The target is a bacterial DUF4249 family protein.

Target sequence: MKNAVYVLLGLVLLGAMSSCESKDPAILKVFVRSSSNQLMSGAKVVVIGDQQSNPPTGAFVDTSYTNTSGFTAVDMDQYFDLSGPDNTTGYFDIVVKHNNKIGTGYTRCRVHTTAVETIFLPN

Starting nanobody sequence: QVQLQESGGGLVQAGGSLRLSCAASGSIASGPVMTWYRQAPGKQREWVATMVDDDFLKYASSVEGRFTLSRDNAKNTVYLQMNSLKPEDTAVYYCNLIEKFSSYWGQGTQVTVSS

Here is the predicted structure of the unmutated complex.
Amino acid sequence: MKNAVYVLLGLVLLGAMSSCESKDPAILKVFVRSSSNQLMSGAKVVVIGDQQSNPPTGAFVDTSYTNTSGFTAVDMDQYFDLSGPDNTTGYFDIVVKHNNKIGTGYTRCRVHTTAVETIFLPN
Amino acid sequence: QVQLQESGGGLVQAGGSLRLSCAASGSIASGPVMTWYRQAPGKQREWVATMVDDDFLKYASSVEGRFTLSRDNAKNTVYLQMNSLKPEDTAVYYCNLIEKFSSYWGQGTQVTVSS
């Protein structure tokens, strides 16, 4: 009983396994620029869940610093892994400080998606 | 676990001042976010002011110029100095702390401003 059905089943199984898509992480990339449009390294970036959003975002605070390329990539699966399967979207305030200059922003993040925000520091 | 206690509320005449305190006890992670909210009877809770670490202070437009946030890190306490108080500032004031993935609330303190 060694026939083409077993070979076809094996090939379909291999094809299905090779076509399985891994889920992308949820990421928030925050770039920080000066008022003269220069990318700023070492800027403090605080990402805060907006508990006043509609629908509300759960509690979340993450602090990181921009790298030599002027950005930080914040792992938002920290939030989504705890928020439950029905919470696929969140709203976040962004606060940035560098050399006593402060900038702010606001963004929406979704599961399996990279959000990108640029925050400009004032003069 | 963090516990928050508000204090400093009371009855004051319009134009007067009060200072609210929000004292935090327990272990606090670095980089907390402290927020004051208020709720008047029959109204939704309203954002008043936020302090992100020691770096960022933001105020609701209705209180900007009259209310001032400050912090005493040695006491783990955030203050809300409320000047030029108006009857519309009458509410229960709540402090909120967010750290990492947790949100903590105090029990609230009543502020009553008589005309």

All structures and effects on binding described here are computed predictions, plausible but never measured.

The first mutant changed nanobody valine 33 to tryptophan and serine 102 to alanine (numbering runs sequentially along each chain), and computed binding fell sharply. Val33, in CDR1, lay against the target's Ile48 and Val61, as did the tryptophan. Position 102, in CDR3, only grazed target Ala59 either way. The indole may have been too bulky for this strand surface, but the contacts did not explain the loss.

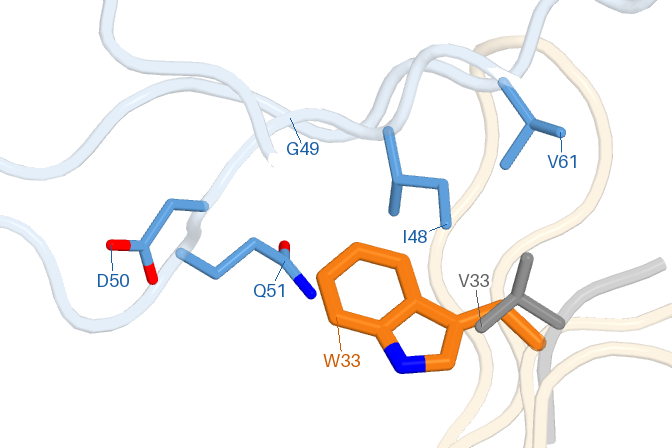
Valine 33 to tryptophan near target Ile48 and Val61, with the old side chain gray, the new one orange and target residues blue. In every panel, a dashed line is a polar contact in that particular model; some don't hold up in repeat predictions, and the text doesn't count them.

Changing phenylalanine 56 to methionine, again with serine 102 to alanine, made the modelled interaction stronger than that of the starting design. In CDR2, Phe56 had rested on target Val95, Ile102 and Thr104. Methionine kept Val95 and Ile102 and exchanged Thr104 for Lys44 and Lys97, perhaps because a flexible chain fits along the hydrocarbon stems of lysines. Ala102 remained peripheral. Neither change was tested alone, and both went into the current lead.

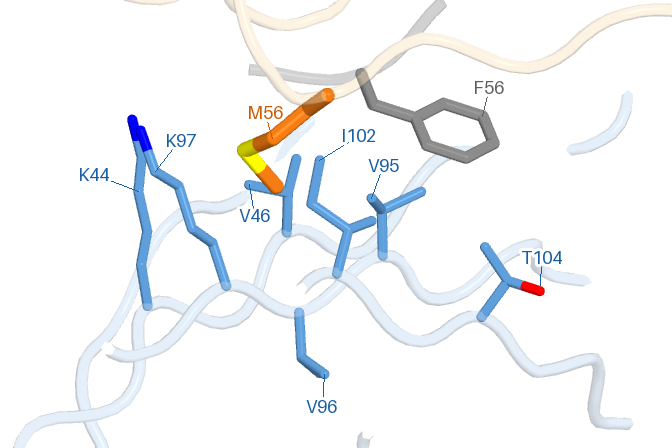
Phenylalanine 56 to methionine among target Lys44, Val95, Lys97, Ile102 and Thr104.

With valine 33 to isoleucine and methionine 56 to leucine, computed binding went down. Ile33 held on to target Val61 but lost Ile48, while Leu56 lost target Lys44. Both changes preserved hydrophobic character, so shape probably mattered at one or both sites.

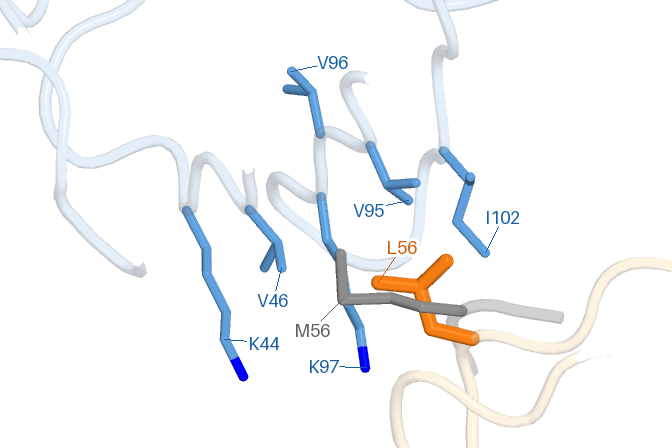
Methionine 56 to leucine beside target Lys44, Val95, Lys97 and Ile102.

Glycine 31 to asparagine, paired with lysine 100 to arginine, left computed binding about level. In the current lead, Lys100 of CDR3 formed a backbone-to-backbone hydrogen bond with target Val61, a salt bridge with Asp62 and a hydrogen bond to Gln78. Arginine kept all but the salt bridge. In CDR1, Asn31 gave up a faint contact with target Val61, while elsewhere binder Val52 reached target Val95. Neither change was kept.

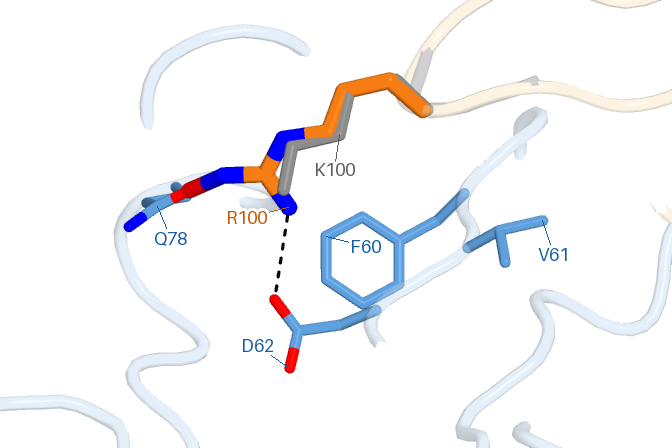
Lysine 100 to arginine with target Val61, Asp62 and Gln78.

Lysine 100 to glycine, made alone, had no clear effect on the modelled interaction. The links to target Asp62 and Gln78 disappeared, but the backbone bond to Val61, which needs no side chain, survived. In this setting the lysine seemed dispensable, though the current lead retained it.

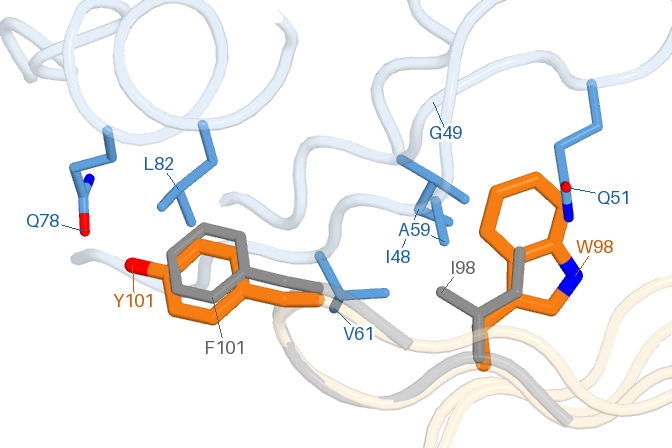
Isoleucine 98 to tryptophan and phenylalanine 101 to tyrosine near target Gln51, Val61, Gln78 and Leu82.

Just before that glycine mutant, isoleucine 98 to tryptophan and phenylalanine 101 to tyrosine had been tried on the same lead, and the modelled interaction got much weaker. Both sit in CDR3. Ile98 had touched target Gln51, Ala59, Phe60 and Val61, and tryptophan lost Phe60. Phe101 had nestled against target Phe60 and the helix residues Gln78 and Leu82, and tyrosine lost Gln78. Either larger side chain may have crowded this patch.

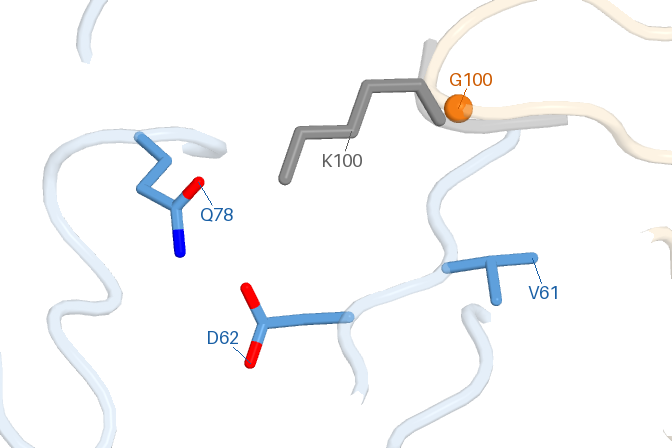
Lysine 100 to glycine with target Val61, Asp62 and Gln78.

The mutant carrying asparagine 96 to leucine and isoleucine 98 to methionine was expected to be a stronger binder. Leu96 surrendered a hydrogen bond to target Gln51 and only brushed that residue. Met98 met the same target residues as isoleucine had: Gln51, Ala59, Phe60 and Val61. An unbranched chain may have settled there more easily, but the contacts offered no clear reason for the gain. Both changes joined the current lead.

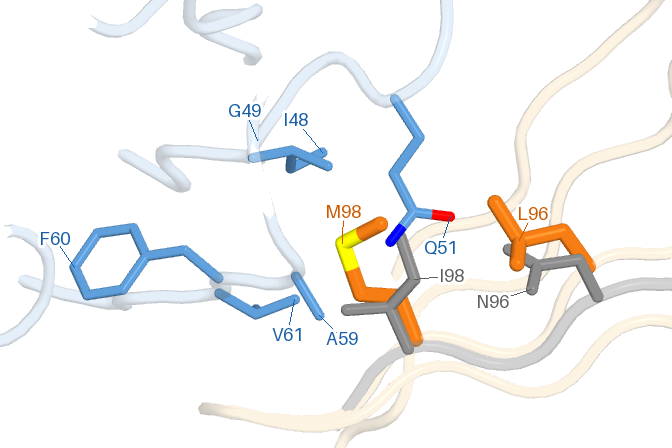
Isoleucine 98 to methionine and asparagine 96 to leucine near target Gln51, Ala59, Phe60 and Val61.

Alanine 29 to serine with lysine 100 to glycine weakened the modelled interaction. Position 29, in CDR1, had no lasting contact with the target in either form. Gly100 again lost target Asp62 and Gln78 while keeping the backbone bond, and a new contact between binder Met98 and target Ile48 apparently did not compensate.

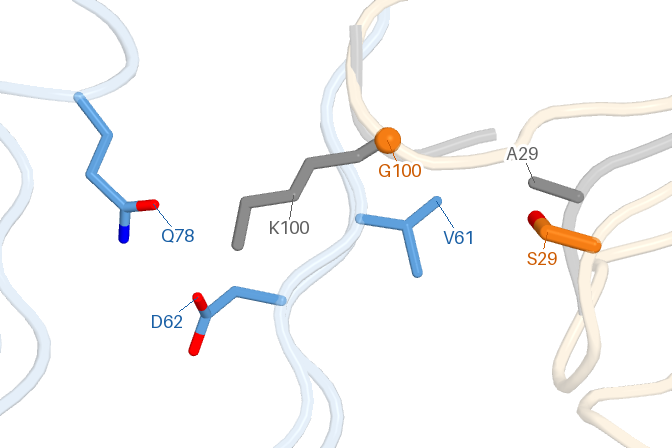
Lysine 100 to glycine and alanine 29 to serine, with target Val61, Asp62 and Gln78.

When leucine 57 was changed to isoleucine and serine 103 to asparagine, computed binding dropped. Position 57, in CDR2, stayed at the fringe of target Ile102. In CDR3, Asn103 preserved serine's hydrogen bond to target Gln51 and also pressed against Gln51 and Ala59. Binder Met98 lost both of these and Phe60, meeting Ile48 instead, which suggested that the larger neighbor had displaced it.

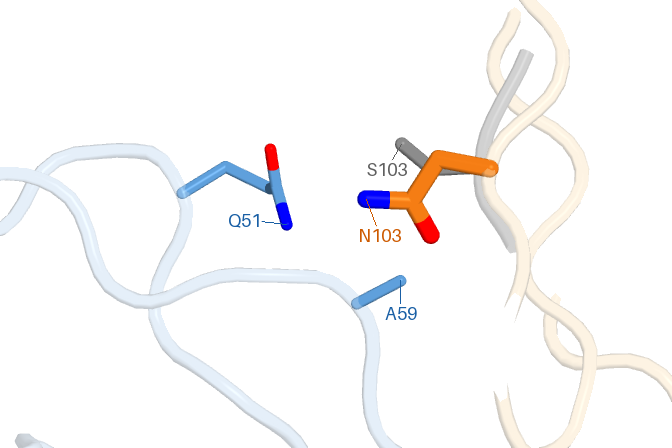
Serine 103 to asparagine beside target Gln51 and Ala59.

Leucine 57 to lysine and phenylalanine 101 to valine gave what was expected to be a far weaker binder. Val101 reached target Leu82 but no longer Phe60 or Gln78, presumably being too short to span strand and helix. Lys57 made no stable contact, and nearby binder residues Asp55, Met56 and Lys58 lost their packing against target Lys97, Lys44 and Thr104, respectively, although binder Asp53 gained a salt bridge to Lys97. Either loop could have contributed to the loss.

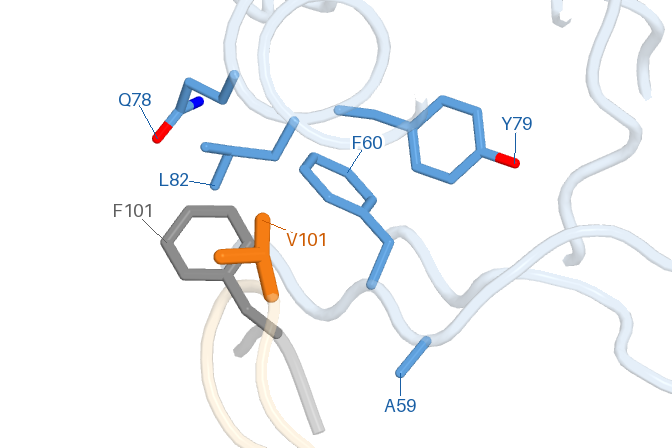
Phenylalanine 101 to valine among target Phe60, Gln78 and Leu82.

Lysine 100 to glycine was then made alone in the current lead, and computed binding went down. As before, the bonds to target Asp62 and Gln78 were lost and the one to Val61 remained. The same change had been neutral before Leu96 and Met98 arrived, so the value of the lysine appeared to depend on the rest of CDR3. It could also account for the decline seen alongside Ser29.

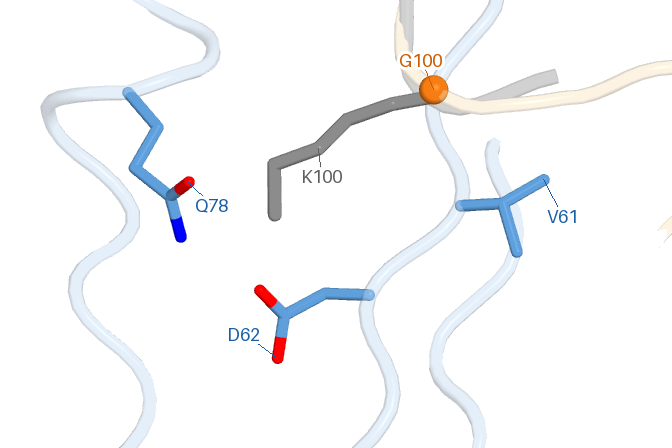
Lysine 100 to glycine opposite target Val61, Asp62 and Gln78.

Combining glutamate 99 to valine with phenylalanine 101 to isoleucine made the modelled interaction much weaker. Glu99 had only skimmed target Phe60 and Val61, and valine skimmed Val61 alone. Ile101 retained just target Leu82. Binder Met98 also came away from Phe60 and Val61, and Lys100 lost its salt bridge, so the disturbance seemed to spread along CDR3.

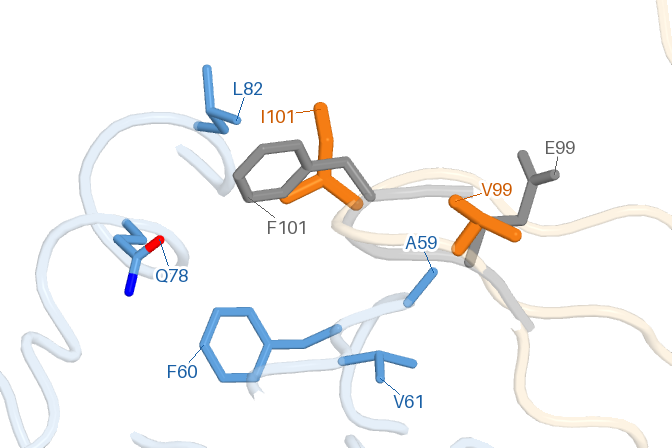
Phenylalanine 101 to isoleucine and glutamate 99 to valine near target Phe60, Val61, Gln78 and Leu82.

Serine 103 to histidine, on its own, sent computed binding steeply down. Like asparagine, histidine kept the hydrogen bond to target Gln51 and leaned on Gln51 and Ala59, while binder Met98 traded target Phe60 for Ile48. Position 103 probably needed to stay small, since both larger residues gained contacts as Met98 shifted.

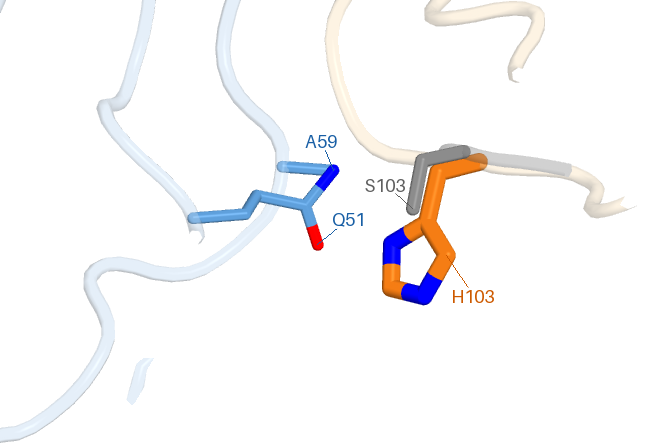
Serine 103 to histidine beside target Gln51 and Ala59.

After glutamate 99 to glycine and phenylalanine 101 to aspartate, the nanobody was expected to be a much weaker binder. Gly99 kept the same faint contacts, but Asp101 lost target Phe60 and Gln78 and placed a charge beside Leu82, likely a poor match for a greasy surface. Binder Met98 again moved from target Phe60 to Ile48, and the salt bridge from Lys100 to target Asp62 broke.

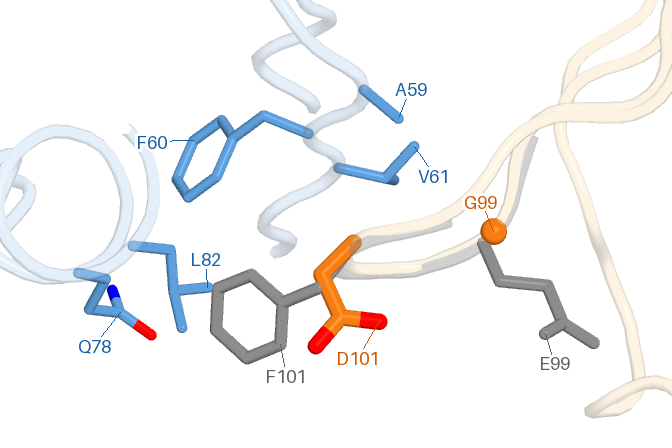
Phenylalanine 101 to aspartate and glutamate 99 to glycine near target Phe60, Gln78 and Leu82.

Changing lysine 58 to valine raised computed binding. This CDR2 lysine had lain against target Thr104, whereas valine made only glancing contact with Val95, Ile102 and Thr104. Closer packing therefore did not explain the gain. Removing a positive charge from a loop facing target Lys44 and Lys97 may have helped. Val58 entered the current lead.

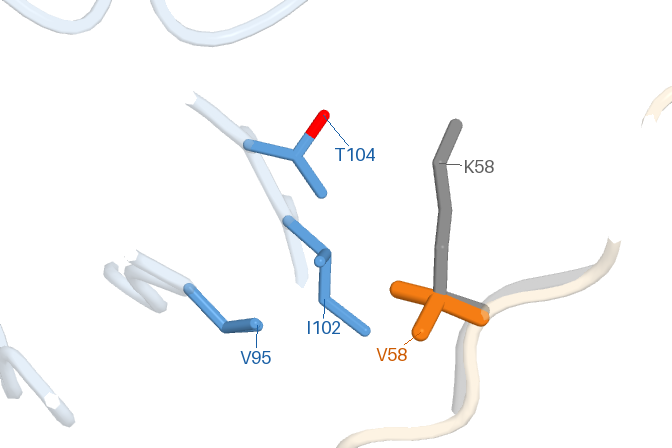
Lysine 58 to valine near target Val95, Ile102 and Thr104.

With alanine 102 to arginine, the modelled interaction stayed about the same. Both residues scarcely reached target Ala59, so the long, charged side chain probably pointed into solvent. The current lead kept alanine.

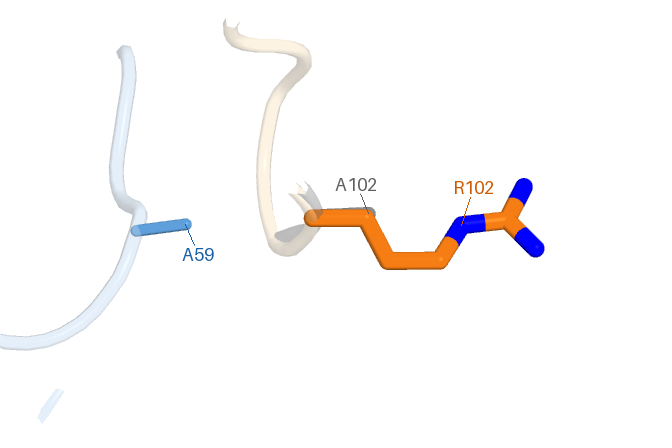
Alanine 102 to arginine beside target Ala59.

Methionine 98 to alanine together with glutamate 99 to glutamine left computed binding essentially unchanged. Ala98 lost target Gln51, Ala59 and Phe60 and only grazed Val61, and the binder's framework Trp105 lost a hydrogen bond to Gln51. Gln99 was as marginal as glutamate. The contacts did not explain why these losses were tolerated, and the changes were not adopted.

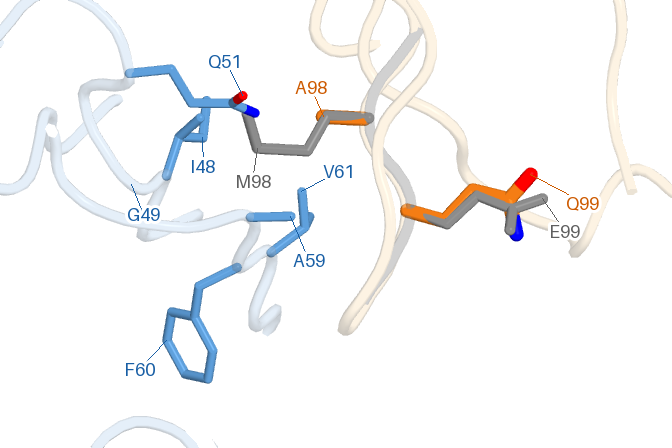
Methionine 98 to alanine and glutamate 99 to glutamine near target Gln51, Ala59, Phe60 and Val61.

Pairing methionine 98 to alanine with lysine 100 to glycine lowered computed binding greatly. The losses at Ala98 and Trp105 recurred, now joined by those of the bonds to target Asp62 and Gln78. In CDR2, Val52 left target Val95, and Met56 exchanged target Val96 for Ile102. CDR3 may have been able to spare the methionine only while the lysine secured it, although Gln99 was also absent here.

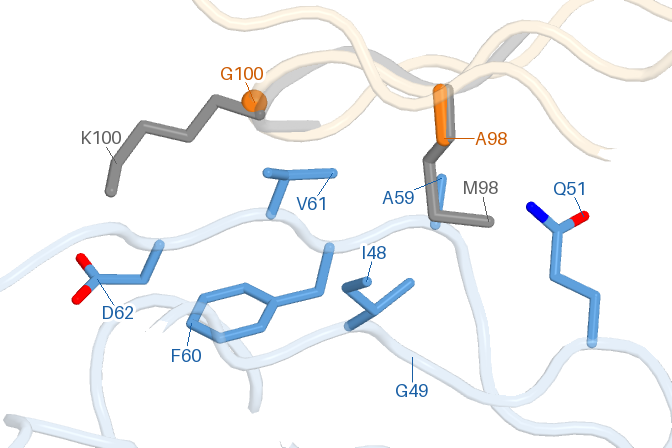
Methionine 98 to alanine and lysine 100 to glycine near target Gln51, Phe60, Val61 and Asp62.

The best design carried Met56, Val58, Leu96, Met98 and Ala102. It had a confidently predicted interface and was expected to be a far stronger binder than the starting nanobody.

Final sequence: QVQLQESGGGLVQAGGSLRLSCAASGSIASGPVMTWYRQAPGKQREWVATMVDDDMLVYASSVEGRFTLSRDNAKNTVYLQMNSLKPEDTAVYYCLLMEKFASYWGQGTQVTVSS

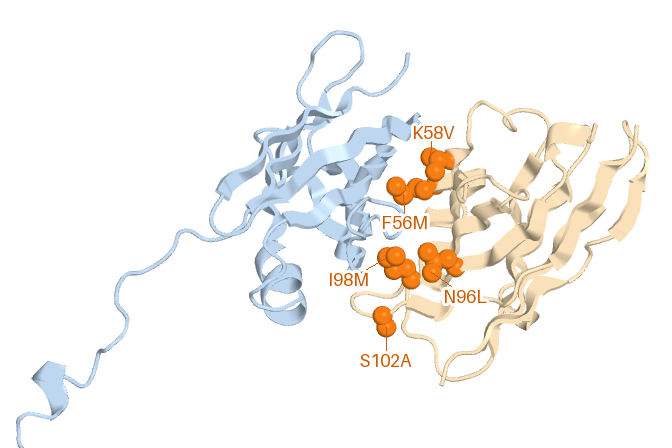
The whole final complex, with the target pale blue, the binder pale orange and the side chains that differ from the start as orange spheres.

Overall, the predictions favored moderately sized hydrophobic side chains on the target's strands, flanked by complementary charges. In CDR2, this meant flexible Met56 near target Val95, Val52 on target Val46 and Val95, valine over lysine at 58, and Asp53 and Asp55 facing target Lys44 and Lys97. In CDR3, it meant Phe101 spanning target Phe60, Gln78 and Leu82, Met98 accompanied by Leu96, and Lys100 bonding to target Val61, Asp62 and Gln78. Small Ser103 and framework Trp105 hydrogen-bonded to target Gln51, Val33 covered target Ile48 and Val61, and framework Tyr37 met target Gln52. Binder positions 37, 52, 53, 55 and 105 were never varied, and 102 tolerated arginine.

The predictions disfavored enlarging Ser103 and, once Leu96 and Met98 were present, removing the Lys100 side chain. Every mutant that replaced Phe101 or enlarged Val33 also lost computed binding, though each carried a second change that may have shared the blame.